The target is the ubiquitin-like modifier HUB1.

Target sequence: MKALPPKRPIQYNLIEVEVNDRLGKKVRVKCSPSDTVGDFKKLVAAQIGTDPKKVILKKWYKEYKDHITLDDYEIHNGMNLELYYR

Starting nanobody sequence: QVQLQESGGGLVQAGGSLRLSCAASGNTSSIFLTGWYRQAPGKERELVASILITGYEKYADSVKGRFTISRDNAKNTVYLQMNSLKPEDTAVYYCAAIGRSDFSAGGYSPSKMRYWGQGTQVTVSS

Computed backbone of the complex, before any changes:
């Protein structure tokens, strides 16, 4: 007999990540730690009005890859990331 | 597949209020953005308000402070509370949605939305 795993509450552990562009503009973007970086780029793009395919996110010259989750990269509430456009 | 059904439209006097509902069914967990759009006679369809899966809200300048978008996840329903209605708000109001995989540049544009309701008429008399 197999028990179904319990579902996580969908609430939300939403976190806020700050994104800084090359012009010094800062935007706070709500997201889930379980989002991939690719998913997060879509949230950023929706909020600032840009193409998600053009968004590049970095910290200290490391580029965050789309398929990895925010949680796996240890991106947490209040962290800032650098926004570049390709 | 996502199906959207609007309700709540009608005739109201200027200064009055209406609340529109957009009930979603089908693969609703795929929805990234839900929005209300409107089309007045002789005009193009335009964004009124939208809500992202995170709760981020966006409003057209013409409705800020008067309209509020909200979502009840348990009912898979998005609402548009319309207060202080003006004759200029007269239009057919449409609910629309797009999934995360489809969201792209210009993604609030009516042409980018994947799922549409049938529309509900709102008429504001002076």
């Amino acid at each position: 007999m197999k028990a179904l795993p319990p579902k996580r509450p969908i609430q939300y552990n939403l976190i806020e990540v700050e994104v800084n562009d090359r012009l010094g503009k800062k935007v706070r973007v709500k997201c889930s730690p379980s989002d991939t970086v690719g998913d997060f780029k879509k949230l950023v793009a929706a909020q600032i009005g840009t193409d998600p395919k053009k968004v590049i996110l970095k910290k200290w010259y490391k580029e965050y890859k789309d398929h990895i989750t925010l949680d796996d990269y240890e991106i947490h509430n209040g962290m800032n990331l650098e926004l570049y456009y390709r | 597949q996502v199906q959207l059904q609007e309700s709540g439209g009608g005739l109201v006097q200027a200064g009055g209020s209406l609340r529109l509902s957009c009930a979603a069914s089908g693969n609703t967990s795929s929805i990234f953005l839900t929005g209300w759009y409107r089309q007045a006679p002789g005009k193009e369809r335009e964004l009124v308000a939208s809500i992202l899966i995170t709760g981020y809200e966006k409003y057209a300048d013409s409705v800020k402070g008067r309209f509020t978008i909200s979502r009840d996840n348990a009912k898979n329903t998005v609402y548009l509370q319309m207060n202080s209605l003006k004759p200029e708000d007269t239009a057919v109001y449409y609910c629309a949605a797009i999934g995360r995989s489809d969201f792209s540049a210009g993604g609030y544009s009516p042409s980018k939305m994947r799922y549409w309701g049938q529309g509900t008429q709102v008429t504001v008399s002076s």

All structures and binding effects here are model predictions, so experiments could show something different.

## Variant 1: F32Q/Y108M

Binder F32, in CDR1, lies against the target's helical residues K42, L43 and A46. Binder Y108, in CDR3, touches A46 and hydrogen-bonds to its backbone. As far as predicted binding goes, F32Q/Y108M is strongly detrimental, and the starting design remains the incumbent.

The variant has no reliable docked position. Both aromatic rings around target A46 are gone, and either loss could be responsible.

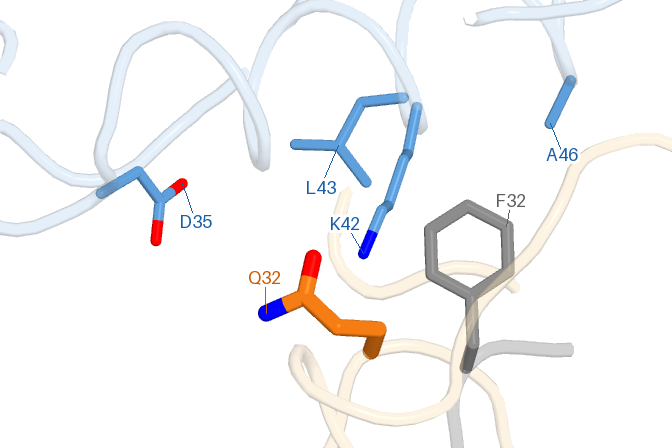
F32Q near target K42, L43 and A46, with the old side chain in gray, the new one in orange and target residues in blue. The close-ups each come from a single predicted structure, whose polar contacts are dashed; the text goes by what most predictions agree on, which may be fewer bonds.

## Variant 2: Y56I/S101G

Binder Y56, in CDR2, rests on target Q47, while S101, in CDR3, only grazes target K42. The computed verdict on Y56I/S101G is a large loss.

I56 contacts target K30 instead of Q47, and G101 stays marginal. A short, branched side chain may be unable to cover Q47 as the ring does, though the mutations are not separated here.

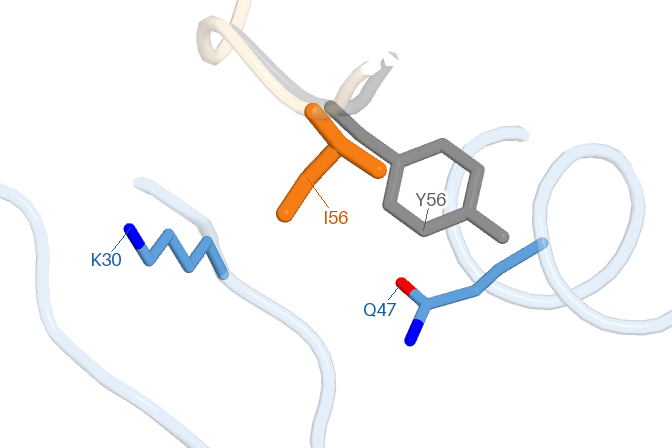
Y56I with target K30 and Q47.

## Variant 3: F32S/F103Y

The binder is changed at two phenylalanines: F32, which covers target K42, L43 and A46, and F103 in CDR3, which also meets A46. What follows for predicted binding is severe impairment.

No dependable complex emerges. Serine probably leaves the nonpolar part of the helix uncovered, and the added hydroxyl at binder position 103 may carry its own cost.

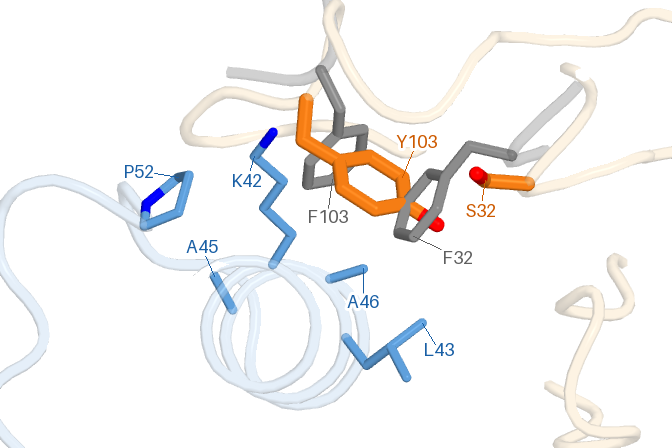
F32S and F103Y beside target K42, L43, A45, A46 and P52.

## Variant 4: F32G/T54I

Binder F32 sits on target K42, L43 and A46, and T54, in CDR2, spans target K30 on a strand and L43 on the helix. Carrying F32G/T54I, the modelled complex appears far less stable than the incumbent.

Its geometry is too uncertain to assign contacts. Glycine removes the side chain at position 32 altogether, which could be enough to mask any effect of T54I.

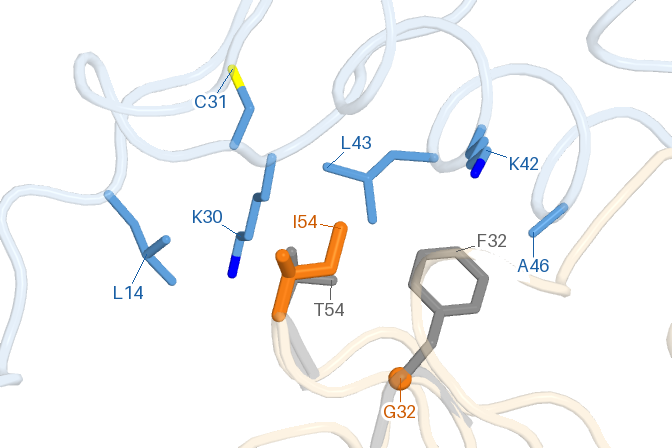
F32G and T54I laid onto the incumbent's pose, near target K30, K42, L43 and A46.

## Variant 5: S104K

Binder S104, in CDR3, just brushes target P52. Predicted binding by the S104K variant resembles that of the incumbent, which is kept.

K104 makes the same glancing contact. The position seems to lie at the rim, where the added length and positive charge find no partner.

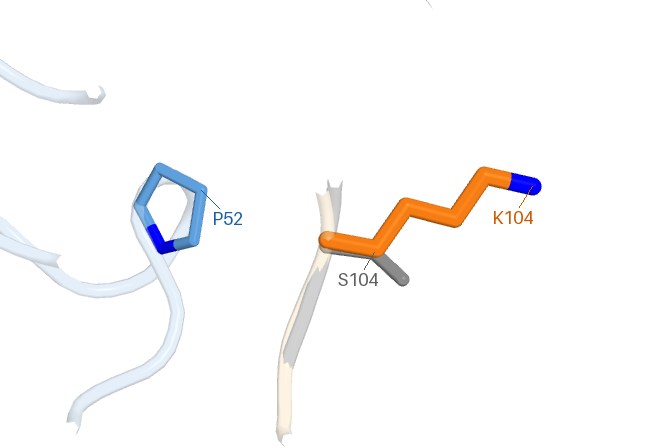
S104K next to target P52.

## Variant 6: Y56L/F103V

Aliphatic side chains replace binder Y56, which leans on target Q47, and F103, which meets target A46. I'd call Y56L/F103V a heavy loser for predicted binding.

The binder cannot be placed with confidence. Leucine and valine offer less reach and no flat face, so packing plausibly suffers at one or both sites.

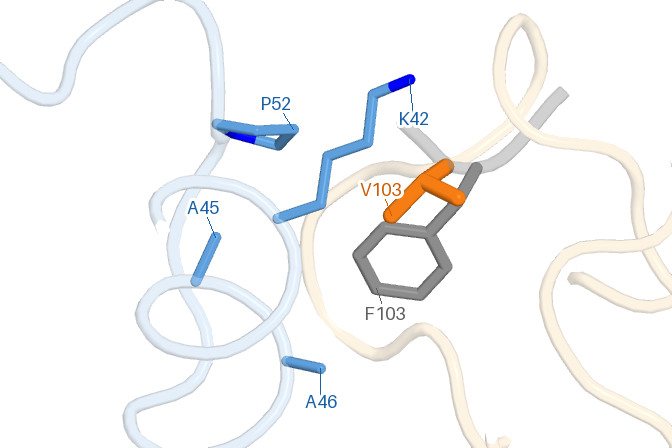
F103V among target K42, A45, A46 and P52.

## Variant 7: R100K

Binder R100, in CDR3, forms salt bridges with target D35 and D39, lies against D39, and makes a backbone hydrogen bond to target K42. For predicted binding, R100K is beneficial, and it becomes the incumbent.

K100 keeps the D39 and K42 interactions but gives up the bridge to D35. Lysine still suits this acidic patch, yet the contacts alone do not explain why it is preferred.

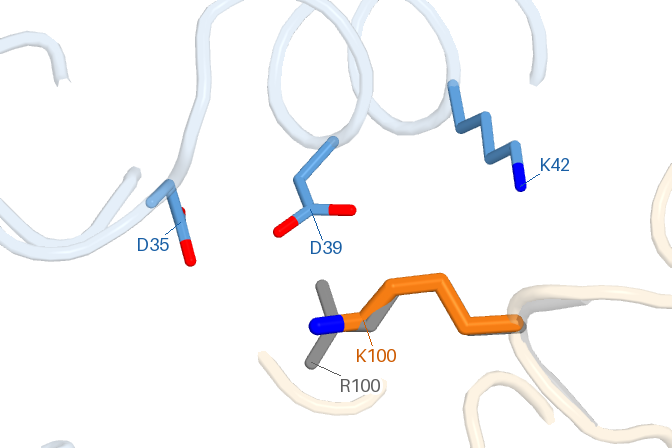
R100K with target D35, D39 and K42.

## Variant 8: L52Q

Binder L52, in CDR2, presses against target A46. The predicted verdict on L52Q is a large loss.

No trustworthy binding mode remains, and this time a single mutation is responsible. Glutamine is close to leucine in size, so the likely problem is a polar amide facing an alanine methyl group that cannot hydrogen-bond to it.

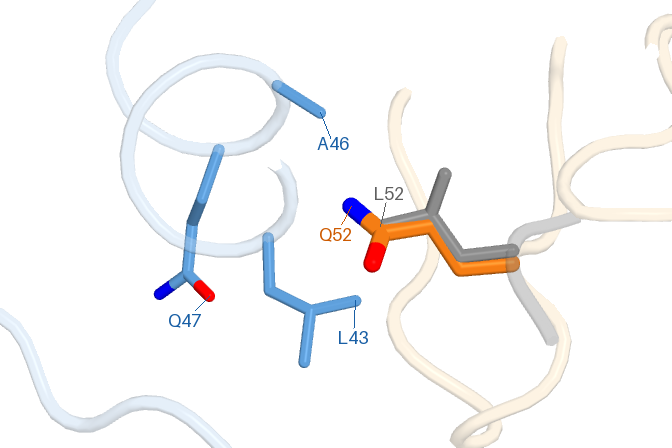
L52Q beside target L43, A46 and Q47.

## Variant 9: T54W/Y108F

The binder is changed at T54, which touches target K30 and L43, and at Y108, which contacts target A46 and hydrogen-bonds to its backbone. What follows for computed binding is no net effect, so neither mutation is kept.

W54 spreads over target L14, K30, C31, S32, D35 and L43 and hydrogen-bonds to D35. F108 stays on A46 but loses the hydrogen bond. A gain and a loss may cancel, or both changes may matter little.

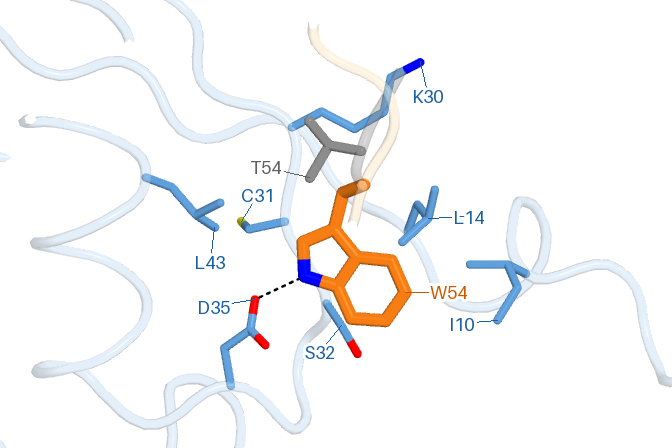
T54W with target L14, K30, C31, S32, D35 and L43.

## Variant 10: F32Q/Y56L

Binder F32 covers target K42, L43 and A46, and Y56 covers neighbouring target Q47. Carrying F32Q/Y56L, the predicted complex appears much less stable than the incumbent.

There is no clear docking to inspect. Each mutation has already appeared in a losing pair, which fits a need for rings along this helix without showing which matters more.

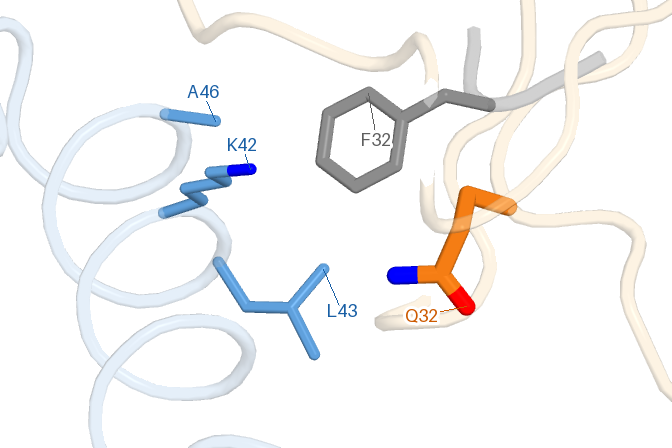
F32Q against target K42, L43 and A46.

## Variant 11: I53R/Y56W

In the binder's CDR2, I53 hardly reaches target L43, and Y56 lies on target Q47. Predicted binding by the I53R/Y56W variant surpasses that of the incumbent, and both mutations are carried forward with R100K.

R53 settles against L43 and forms a salt bridge with target D35, the partner released by R100K. W56 keeps the Q47 contact with a broader ring. Arginine's long stem and charged tip seem well matched to a leucine beside an aspartate, but either mutation could supply the gain.

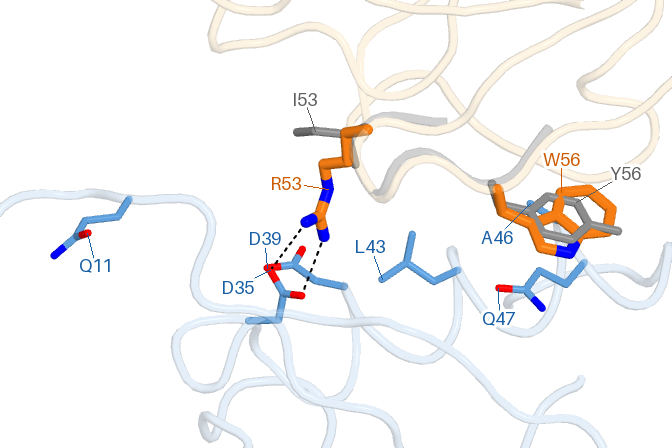
I53R and Y56W with target D35, D39, L43, A46 and Q47.

## Variant 12: T54E/A105Y

Binder T54 contacts target K30 and L43, and A105, in CDR3, sits against the target's loop residue D51. I'd call T54E/A105Y a loser for modelled binding, by a wide margin.

The docking is unresolved. Although glutamate could pair with K30, it may be repelled by nearby target D35, and tyrosine may be too bulky for the alanine's place.

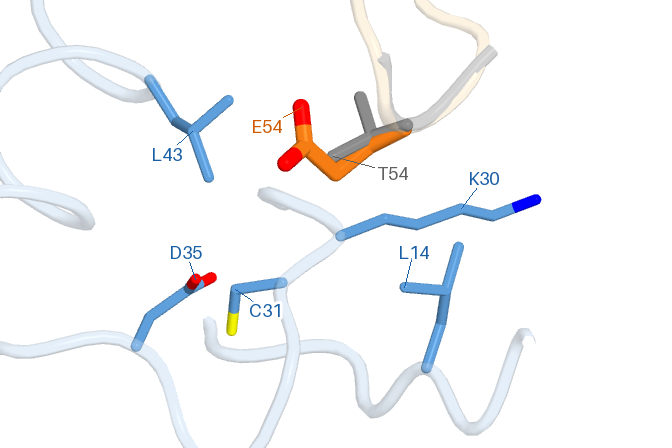
T54E overlaid on the incumbent's pose, with target K30, D35 and L43.

## Variant 13: F103I

In the incumbent, binder F103 touches both A46 and P52 of the target. As far as expected binding goes, F103I is highly detrimental.

I103 only skims target K42 and P52. The binder shifts, so R53 comes off target L43 and A105 comes off target D51. This isolated change suggests that the ring helps seat the whole binder and that hydrophobicity alone cannot replace it.

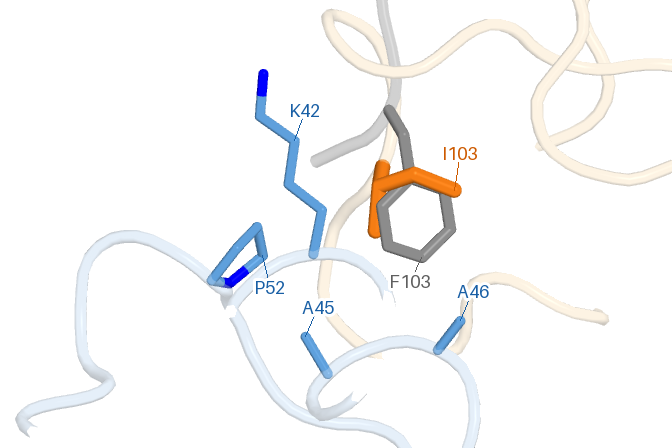
F103I near target K42, A45, A46 and P52.

## Variant 14: S101H

Binder S101 has only faint contact with target K42. The computed verdict on S101H is neutral, and the incumbent stands.

H101 is just as loosely engaged with K42. There appears to be room for an imidazole here, but little for it to interact with.

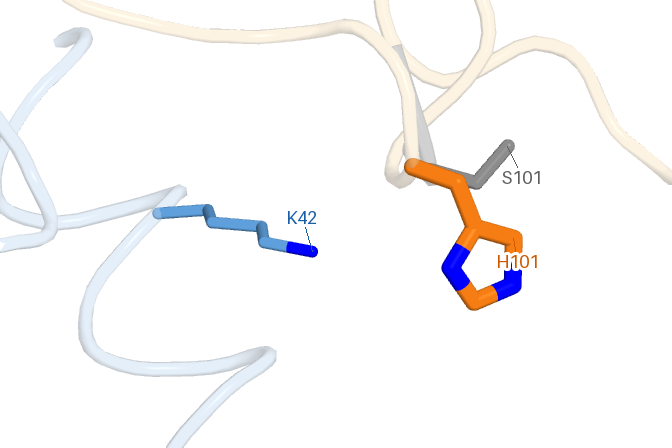
S101H beside target K42.

## Variant 15: W56H/F103V

The binder is changed at W56, which rests on target Q47, and at F103, which spans target A46 and P52. What follows for predicted binding is major impairment.

H56 still meets Q47, whereas V103 leaves A46 and P52 for target K42. By analogy with F103I, losing the phenyl ring is the likelier cause, though the smaller ring at position 56 may contribute.

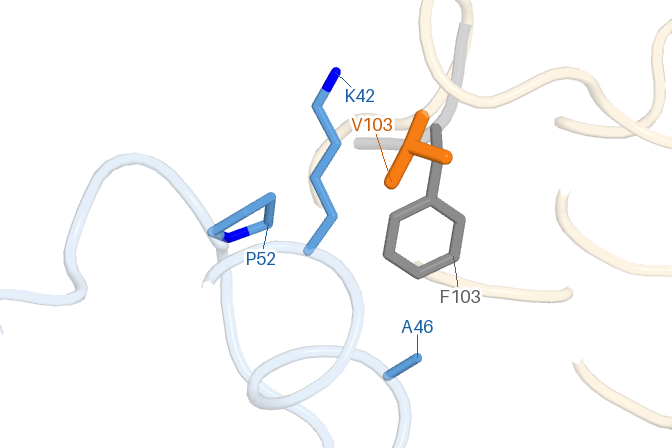
F103V with target K42, A46 and P52.

## Variant 16: I98P/S101G

In the binder's CDR3, I98 has no lasting contact with the target, and S101 grazes target K42. Carrying I98P/S101G, the modelled complex appears more stable than the incumbent, so both mutations are kept.

P98 likewise makes no steady contact. G101 gains a backbone hydrogen bond to K42, and binder F103 now reaches target A45. Meanwhile binder K100 loses its packing and salt bridge with target D39, along with its hydrogen bond to K42.

Proline restricts the backbone and glycine permits unusual turns, so the pair may reshape the loop. S101G also appeared in a large loss alongside Y56I, and it cannot be credited alone.

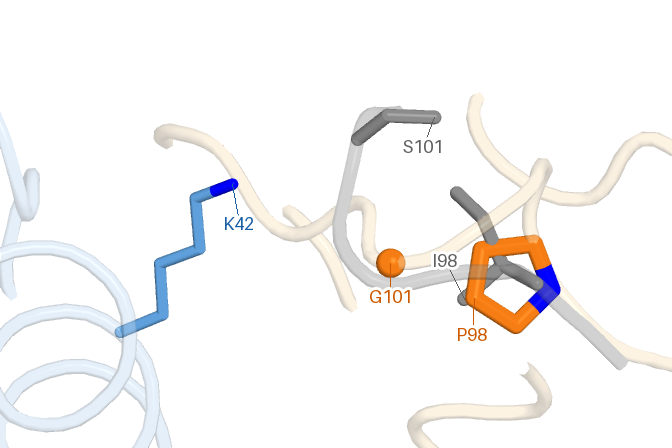
I98P and S101G with target K42.

## Variant 17: T54A

Binder T54 still lies against target K30 and L43. Predicted binding by the T54A variant trails far behind that of the incumbent.

The binder finds no well-defined position. Alanine lacks threonine's hydroxyl and branching methyl, and may be too small to fill the space between strand and helix. That reading fits the tolerance of the larger tryptophan in T54W/Y108F.

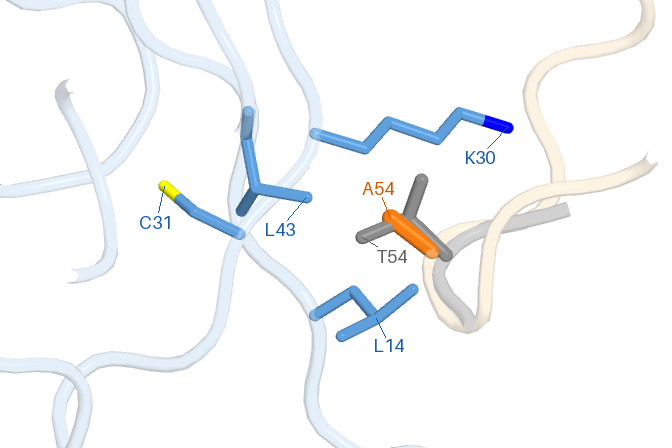
T54A placed on the incumbent's pose, near target L14, K30, C31 and L43.

## Variant 18: F32L/G101Q

Binder F32 covers target K42, L43 and A46, and G101 makes a backbone hydrogen bond to K42. I'd call F32L/G101Q a decisive loser for predicted binding.

No credible arrangement of the complex results. Leucine is nonpolar but may not reproduce the ring's flat surface, and glutamine may disfavor the loop shape that glycine allows.

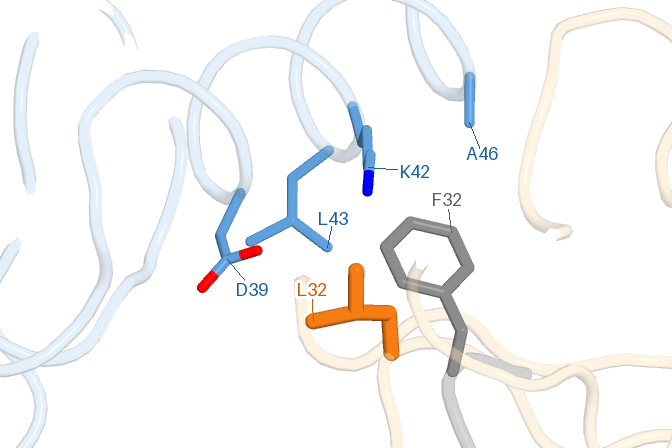
F32L beside target D39, K42, L43 and A46.

## Variant 19: L52P/T54I

Binder L52 meets target A46, and T54 meets target K30 and L43. For computed binding, L52P/T54I is severely detrimental, and the incumbent is retained.

The placement is too doubtful to read new contacts. Proline shortens the nonpolar side chain and may distort CDR2, while isoleucine removes threonine's hydroxyl. Their effects cannot be told apart.

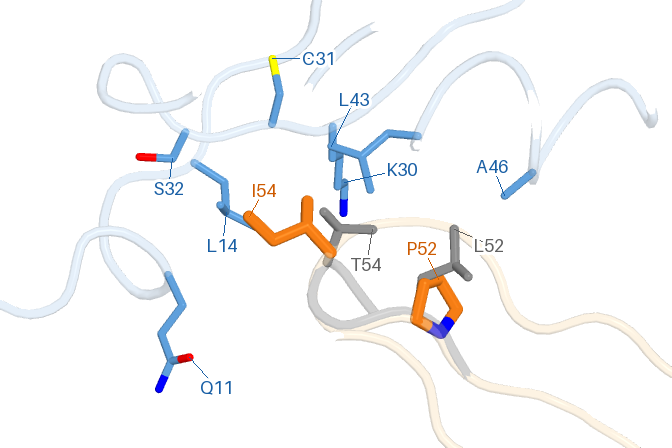
L52P and T54I laid onto the incumbent's pose, with target L14, K30, L43 and A46.

## The final design

The best design is variant 16, which carries I53R/Y56W/I98P/R100K/S101G relative to the start. It is predicted to bind far better than the starting nanobody, and its interface is modelled with confidence.

Final sequence: QVQLQESGGGLVQAGGSLRLSCAASGNTSSIFLTGWYRQAPGKERELVASILRTGWEKYADSVKGRFTISRDNAKNTVYLQMNSLKPEDTAVYYCAAPGKGDFSAGGYSPSKMRYWGQGTQVTVSS

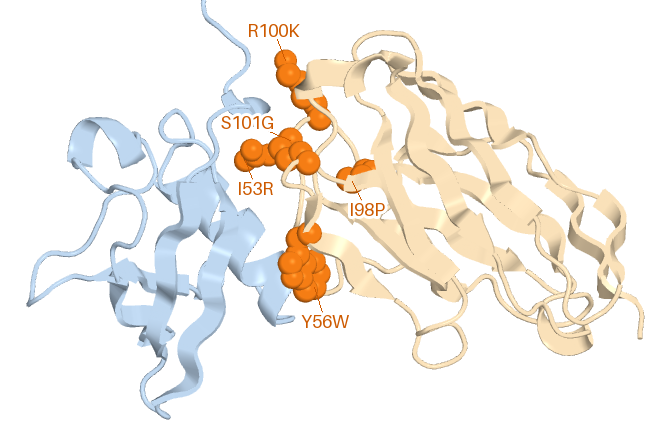
The whole final complex, with the target in pale blue, the binder in pale orange and the side chains that differ from the start as orange spheres.

## What HUB1 wants from a binder

The predictions favor nonpolar cover for the target helix around A46, supplied by binder F32, L52 and F103. Single mutations support a hydrophobic side chain at 52 and an aromatic ring at 103, which also reaches target K42, A45 and P52. Every replacement of F32 fares badly too, although always with a second mutation.

Around this core, the favored binder has an aromatic residue at 56 against target Q47, and arginine at 53 to reach target D35 and L43. Threonine suits position 54, between target K30 and L43, and tryptophan is tolerated there alongside Y108F. In CDR3, lysine is preferred to arginine at 100, and P98 with G101 improves predicted binding even though the salt bridge to target D39 is lost. Binder A105 and Y108 complete the interface at target D51 and A46, but neither is tested alone.

The predictions argue against a polar residue at binder position 52, a branched aliphatic one at 103 and alanine at 54. With less certainty, they also discourage removing the rings at 32 and 56, or combining an acid at 54 with bulk at 105. Larger side chains at the rim, as in S101H and S104K, bring no expected benefit.